An exposed β-strand edge poses a particular chemical problem: its backbone offers hydrogen bonds, but a partner must supply them while also accommodating the side chains on both faces of the sheet. The target here, a DUF971 domain-containing protein from Planctomycetota, presented such an edge, with lysines and hydrophobic residues along it and an arginine-bearing loop nearby.

Target sequence: MNDVLPTKLQKEAGLIRIHWSDGHESLHPYKSLRNACPCAGCKEEAHKPPNPFRILKPSEIAPLEVTQIDPVGRYAYRITWADGHNTGIFRLDYIRSLCQCPNCLPGKPG

Starting 94-residue minibinder: MKVFEKDGLEVYMIEPPREIMEDEFRATVELIFKGKTFKAMLDADLMMNHPFIWIDNMTSEEMRLINRLIDELLRRFLKKLKKNGGKGEEMPLN

Here is the predicted structure of the unmutated complex.
Amino acid sequence: MNDVLPTKLQKEAGLIRIHWSDGHESLHPYKSLRNACPCAGCKEEAHKPPNPFRILKPSEIAPLEVTQIDPVGRYAYRITWADGHNTGIFRLDYIRSLCQCPNCLPGKPG
Amino acid sequence: MKVFEKDGLEVYMIEPPREIMEDEFRATVELIFKGKTFKAMLDADLMMNHPFIWIDNMTSEEMRLINRLIDELLRRFLKKLKKNGGKGEEMPLN
Repeated sequence: MNDVLPTKLQKEAGLIRIHWSDGHESLHPYKSLRNACPCAGCKEEAHKPPNPFRILKPSEIAPLEVTQIDPVGRYAYRITWADGHNTGIFRLDYIRSLCQCPNCLPGKPG
Repeated sequence: MKVFEKDGLEVYMIEPPREIMEDEFRATVELIFKGKTFKAMLDADLMMNHPFIWIDNMTSEEMRLINRLIDELLRRFLKKLKKNGGKGEEMPLN
């Protein structure tokens, strides 16, 4: 059972900041968070060759923004995006690992 | 309905708490501080004693100014929900 839980989430321009019970503040730019979506559909799209000539769906033109966050069980959240995508279930430890703050950026001593 | 007021922060309940999953509740509120209104959702897991708030359009500077008041709001929300068994159409938190 994890004893580190989110306490506050603040939606800022282009990113989400999450305050955790251990005092850490994690930073999640929308683009990084969207690219990290763990759902089966997003994993399937990641295996396809890039196609720069494909026609974008209307939903793909929508602003990149989180519109809803809902708990799933006690240790995950579902994230809903402005284009309606909501199939990603983000475990709390996974979300924490995605932090882009200066203390968590690659190259920092562990 | 105003449910909390302290040190220039006012909080109004917009939608009363409803159960969104077993023992987890969500209310919709608006926070007003220094003339700016923030839409927010207050969640509480009564089994884990874990309150959580999602706040729209708040900068880090704004959060730093009221962070302790938000902590107090969360504690009072959880306490009141536990007293009322998860229901609270009128929930003064002061």

Every structure and outcome described here was computed, and none was measured.

In the starting model, binder I53 and I55 paired backbones with target T7, L9 and K11. The binder's first helix lay over target K8 and Q10, while binder D45, M47 and M48 gathered around target R74. Each trial altered the binder and was compared with the reference, the best design up to that point.

## Trial 1

R26W with F52N was predicted to be deleterious. Binder R26 had formed a salt bridge with target D70 and a hydrogen bond to the I69 backbone; tryptophan merely leaned on target P71. F52 had covered target P6 through L9, whereas the small, polar asparagine reached only T7. Either loss could have mattered.

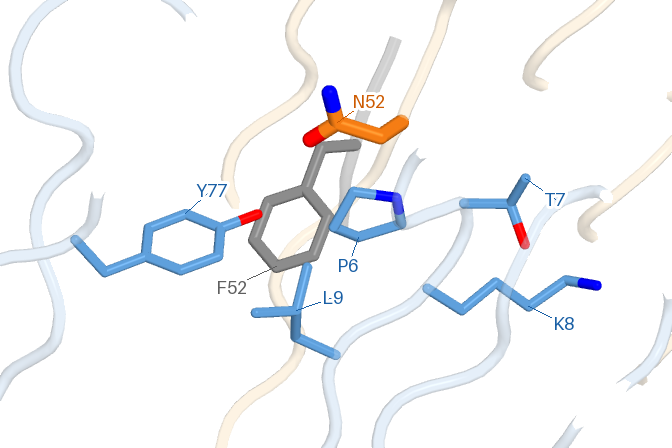
F52N beside target P6 through L9 and Y77, with the old side chain gray, the new one orange and target residues blue. Only one of the repeated predictions is pictured each time, with dashes for its possible hydrogen bonds; the text counts only contacts that most of the models share.

## Trial 2

The prediction for M48Q and M58F was also deleterious. Glutamine stayed against target R74 but traded methionine's nonpolar contact with Y75 for a hydrogen bond. Phenylalanine at loop position 58 lost the backbone hydrogen bond to target Q10, and binder N57 lost its own to target K11, suggesting a loosened end to the pairing.

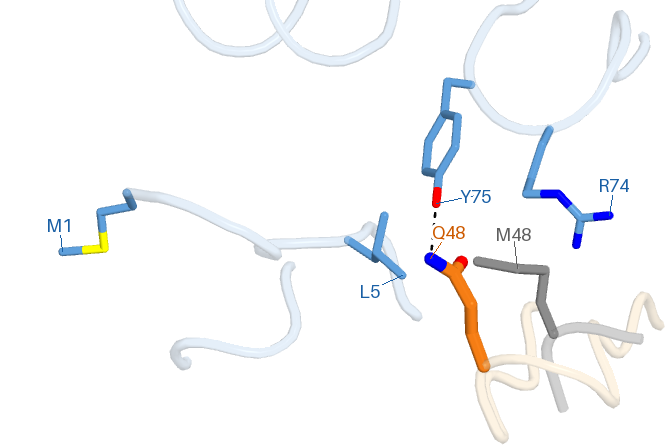
M48Q near target R74 and Y75.

## Trial 3

Together, E24M and F52M were predicted to be beneficial, and this design became the reference. Binder position 24 kept touching target P71 but surrendered its salt bridge to R74. M52 retained target P6, T7 and L9, left K8 and reached Y77. A flexible chain may have fitted there better than a rigid ring, although neither substitution was tested alone.

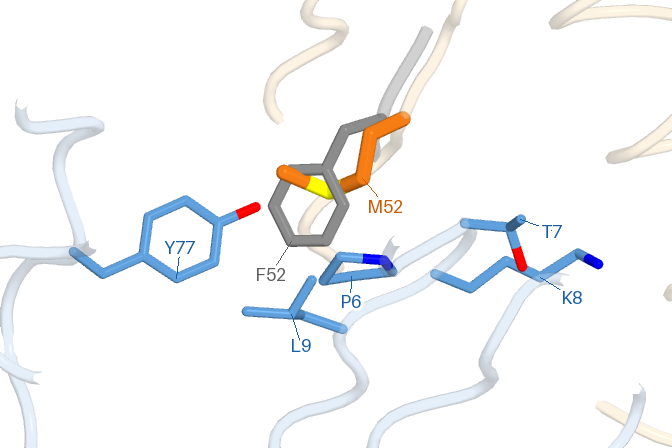
F52M among target P6 through L9 and Y77.

## Trial 4

R26K combined with M48A was predicted to be strongly deleterious. Lysine preserved the salt bridge to target D70 but not the hydrogen bond to the I69 backbone; arginine's branched guanidinium can serve both at once. Alanine was too short to replace methionine against target R74 and Y75.

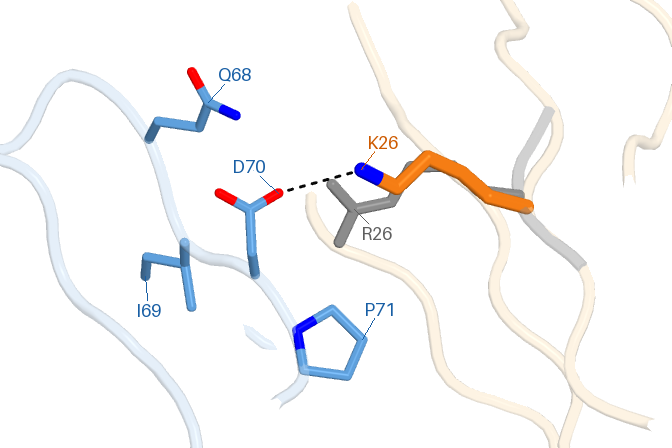
R26K beside target I69, D70 and P71.

## Trial 5

D45A and M58F proved strongly deleterious in the prediction. Binder D45 had neutralized target R74, and the M58 backbone had bonded to target Q10 and K11. The variant could not be placed on the target with confidence, so its new contacts were unknown.

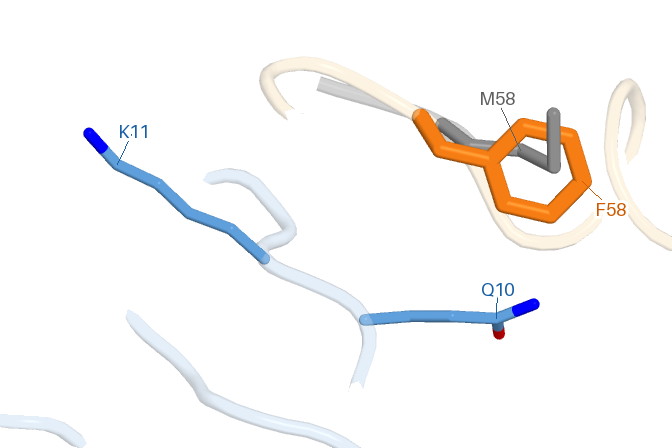
M58F with target Q10 and K11.

## Trial 6

Pairing M52F with M63S was predicted to be deleterious. The restored phenylalanine added contact with target K8, and serine hydrogen-bonded to target K8 and Q10, where methionine had rested. However, binder I70 and D71 both let go of that lysine, so the new bonds may have come at the expense of the helix's fit.

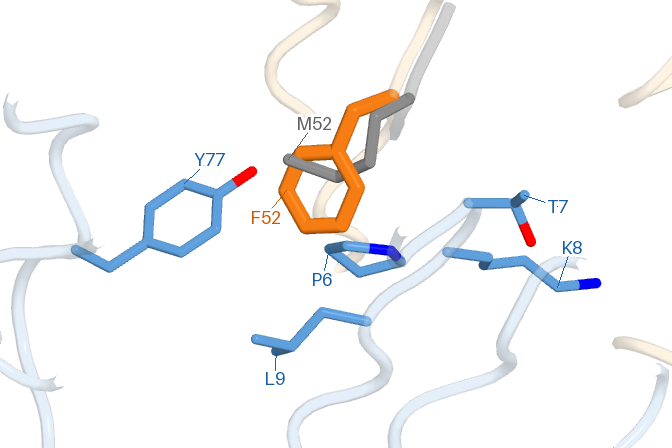
M52F beside target P6 through L9 and Y77.

## Trial 7

I53M with T59L gave a deleterious prediction. Methionine maintained the backbone pairing with target T7 and L9 but lost isoleucine's contact with K8. Leucine only grazed target Q10, to which the T59 backbone had bonded. Both original residues were β-branched, which may have helped hold the chain extended.

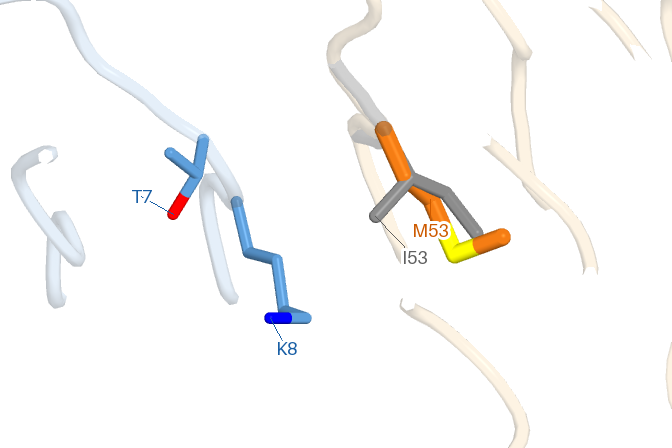
I53M next to target T7 and K8.

## Trial 8

M52I and D56Y were likewise predicted to be deleterious. Isoleucine, shorter than methionine, kept target P6 but lost T7, L9 and Y77, so hydrophobicity alone seemed insufficient. Tyrosine lay against target K11 without the charge that had let binder D56 form a salt bridge.

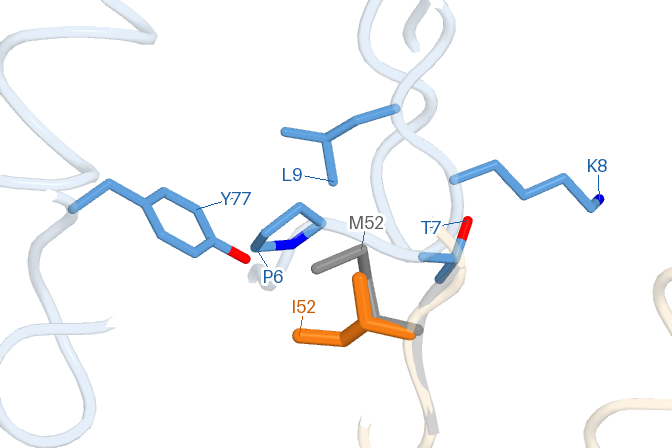
M52I near target P6 through L9 and Y77.

## Trial 9

M41S with W54L was predicted to be beneficial, and both were carried into the new reference. Binder M41 had only brushed target I69, and serine made no lasting contact. Leucine kept tryptophan's contacts with target L9, K11 and I69 but not I16, while binder M52 left target Y77. These losses did not explain the gain; perhaps the smaller side chains let the sheets settle together more easily.

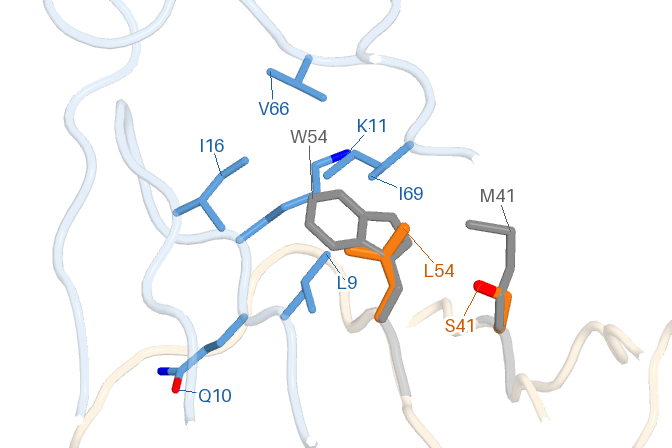
W54L and M41S near target L9, K11, I16 and I69.

## Trial 10

A strongly deleterious prediction followed E22D and D56M. Binder position 22 kept its backbone hydrogen bond to target R74. Methionine at 56 touched target K11 but could not pair with its charge, and binder L54 lost that lysine too. As with tyrosine earlier, the missing carboxylate was a plausible cause.

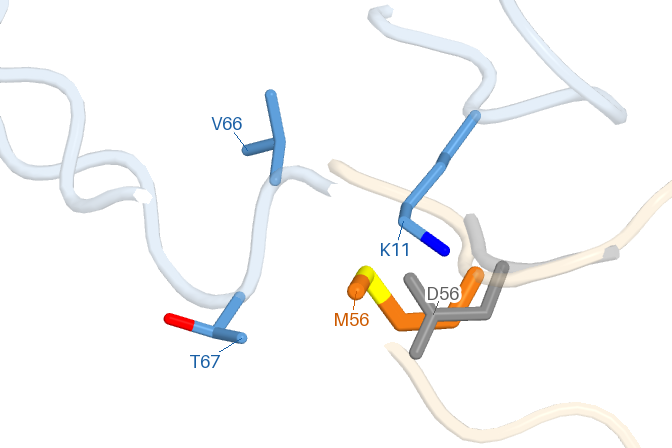
D56M beside target K11.

## Trial 11

R26V and I70E were predicted to be strongly deleterious. Valine had none of arginine's reach to target I69 and D70. Glutamate exchanged isoleucine's nonpolar contact with target K8 for a salt bridge, although binder D71 already supplied one. Binder M21 and M48 also slipped off target R74.

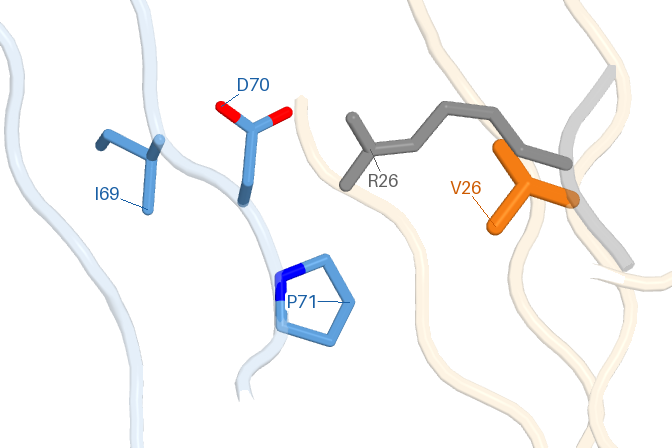
R26V facing target I69, D70 and P71.

## Trial 12

For E22S with M63I, the predicted effect was deleterious. Serine preserved the backbone bond to target R74. Isoleucine touched target Q10 but no longer K8, and binder M58 and T59 lost backbone bonds to target K11 and Q10, respectively. A branched residue may have seated the helix less well.

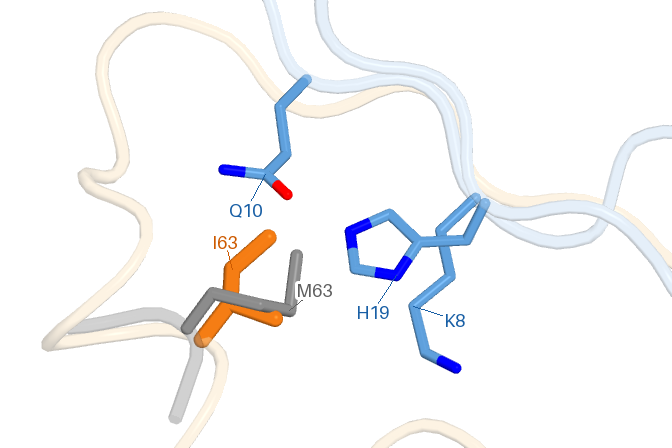
M63I among target K8, Q10 and H19.

## Trial 13

D45E plus D71Y was predicted to be strongly deleterious. Glutamate still formed the salt bridge to target R74, but binder M21, E22 and M47 lost that arginine, suggesting that the extra methylene disturbed its surroundings. Tyrosine replaced the salt bridge to target K8 with uncharged contact.

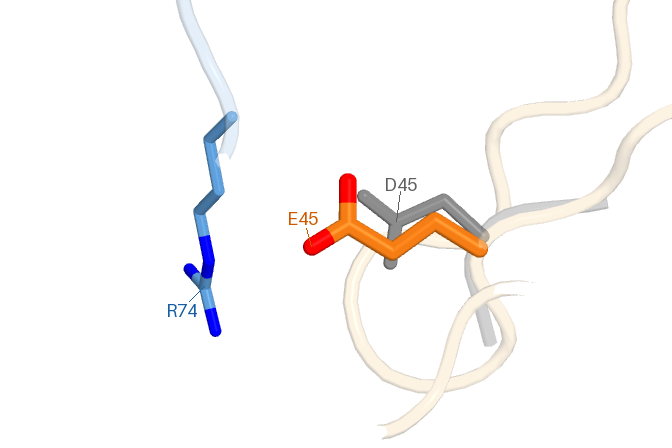
D45E beside target R74.

## Trial 14

R26E and N57D came out as deleterious in the prediction. Glutamate lost arginine's bonds to target I69 and D70 and brought a like charge near that aspartate. Binder position 57 kept its backbone pairing with target K11, making position 26 the likelier cause.

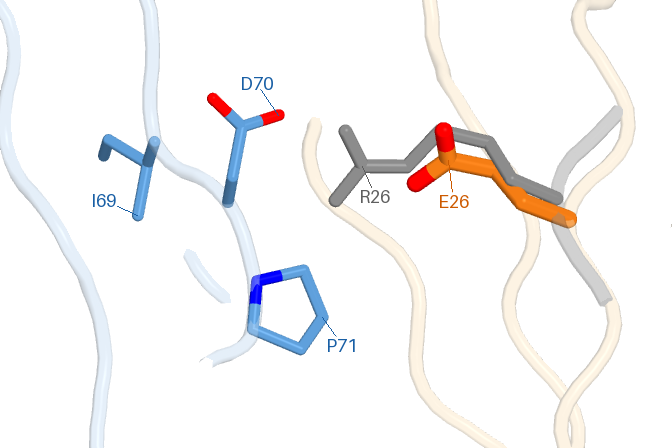
R26E near target I69, D70 and P71.

## Trial 15

M48L with M63R was predicted to be deleterious. Leucine matched methionine's contacts with target R74 and Y75. Arginine left target K8, hydrogen-bonded to Q10 and H19, and formed a salt bridge with target E25. Meanwhile binder M52, L54 and M58 each lost a contact along the target strand, which may have outweighed the new bonds.

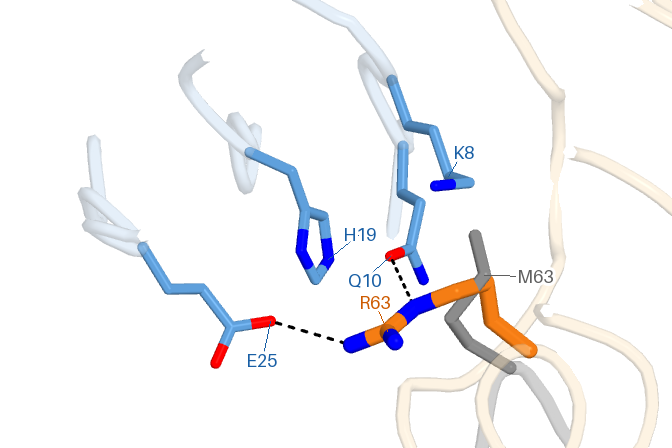
M63R with target K8, Q10, H19 and E25.

## Trial 16

The combination of M21K and D45E was predicted to be deleterious. Lysine moved off target R74, touching P71 and G73 and bonding to the G73 backbone. Glutamate again kept the salt bridge, and again binder E22 and M47 lost target R74. Length therefore appeared to matter at 45 as well as charge.

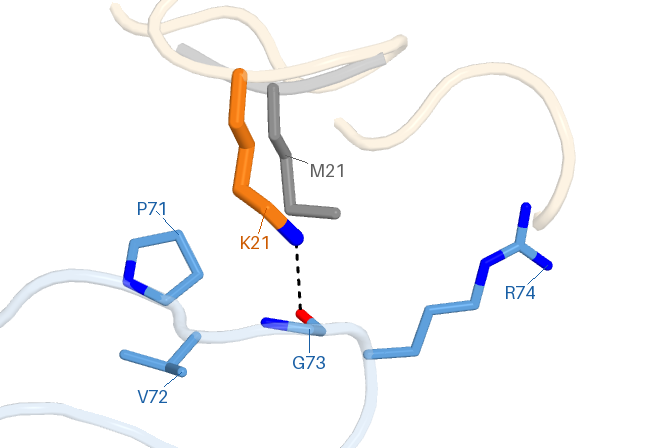
M21K along target P71 through R74.

## Trial 17

R26K, this time with P51E, yielded a deleterious prediction. Lysine lost arginine's bonds to both target I69 and D70 and scarcely reached P71, so a positive charge alone seemed inadequate. Binder position 51 only skimmed target P6 and T7, before and after.

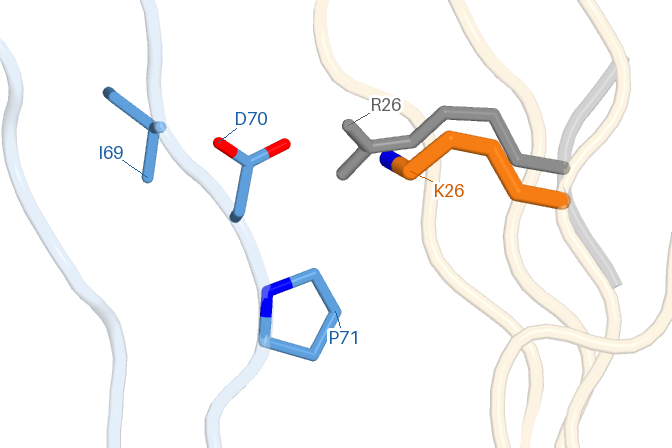
R26K near target I69, D70 and P71.

## Trial 18

Restoring the original aromatics through M52F and L54W was predicted to be strongly deleterious. Phenylalanine added target K8 and Y77, while tryptophan kept target L9 and I69 but lost K11. Because binder M24 and S41 remained, the result suggested that at least one of the slimmer strand residues had contributed to the earlier gains.

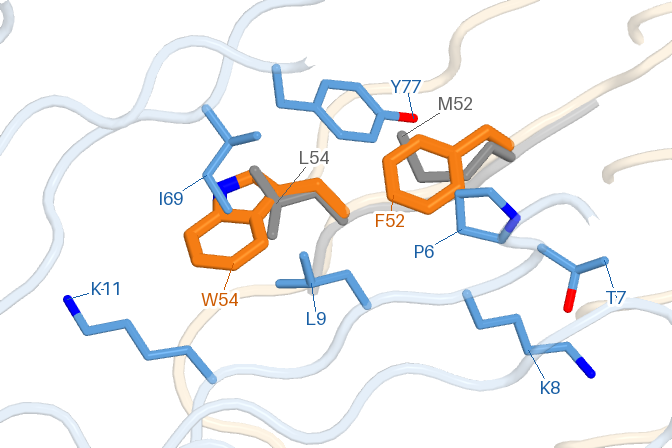
M52F and L54W along target P6 through L9, K11, I69 and Y77.

## Trial 19

M24P with E89Y was predicted to be strongly deleterious. Binder position 89 had no stable target contact in either form. Proline still touched target P71, but binder M21 lost target G73 and R74, and binder E22 lost its bond to R74. Lacking an amide hydrogen, proline probably distorted the strand supporting them.

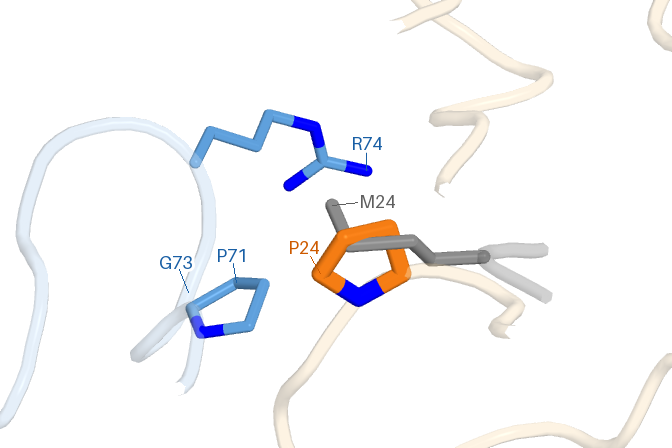
M24P near target P71, G73 and R74.

## What the predictions favored

The best design came from trial 9 and carried E24M, M41S, F52M and W54L. It was predicted to be a large improvement on the start, with a confidently modelled interface.

Final sequence: MKVFEKDGLEVYMIEPPREIMEDMFRATVELIFKGKTFKASLDADLMMNHPMILIDNMTSEEMRLINRLIDELLRRFLKKLKKNGGKGEEMPLN

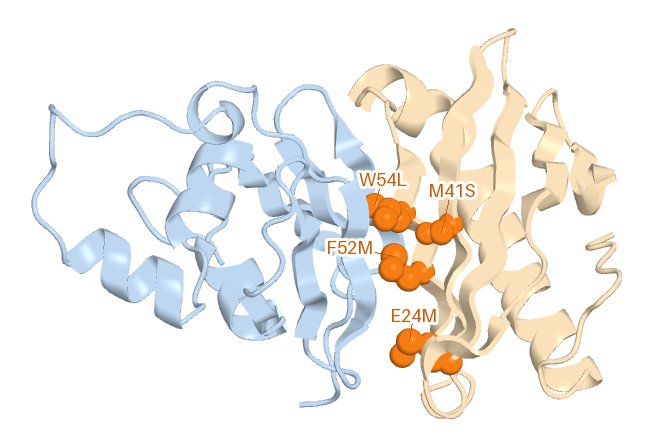
The final complex, with the target pale blue, the binder pale orange and side chains that differ from the start as orange spheres.

Since substitutions came in pairs, preferences at single positions remained inferences. The predictions favored intact backbone bonding from binder I53, I55 and residues 57 to 59 to the target strand between T7 and K11. Beside it, they favored aliphatic side chains, methionine at 52 and leucine at 54, over a pair of aromatic rings.

They also favored specific charge partners: binder R26 for target D70 and the I69 backbone, D45 for target R74, D56 for target K11, and D71 for target K8. Nonpolar side chains completed the interface, with binder M21, M47 and M48 around target R74, M24 against target P71, and I53, M63 and I70 around target K8.

The changes to avoid, by these predictions, were replacing arginine at binder position 26, removing the carboxylates or lengthening the one at 45, and placing proline at 24 or phenylalanine at 58. New polar bonds from positions 48, 63 or 70 were no reason to give up the existing nonpolar fit.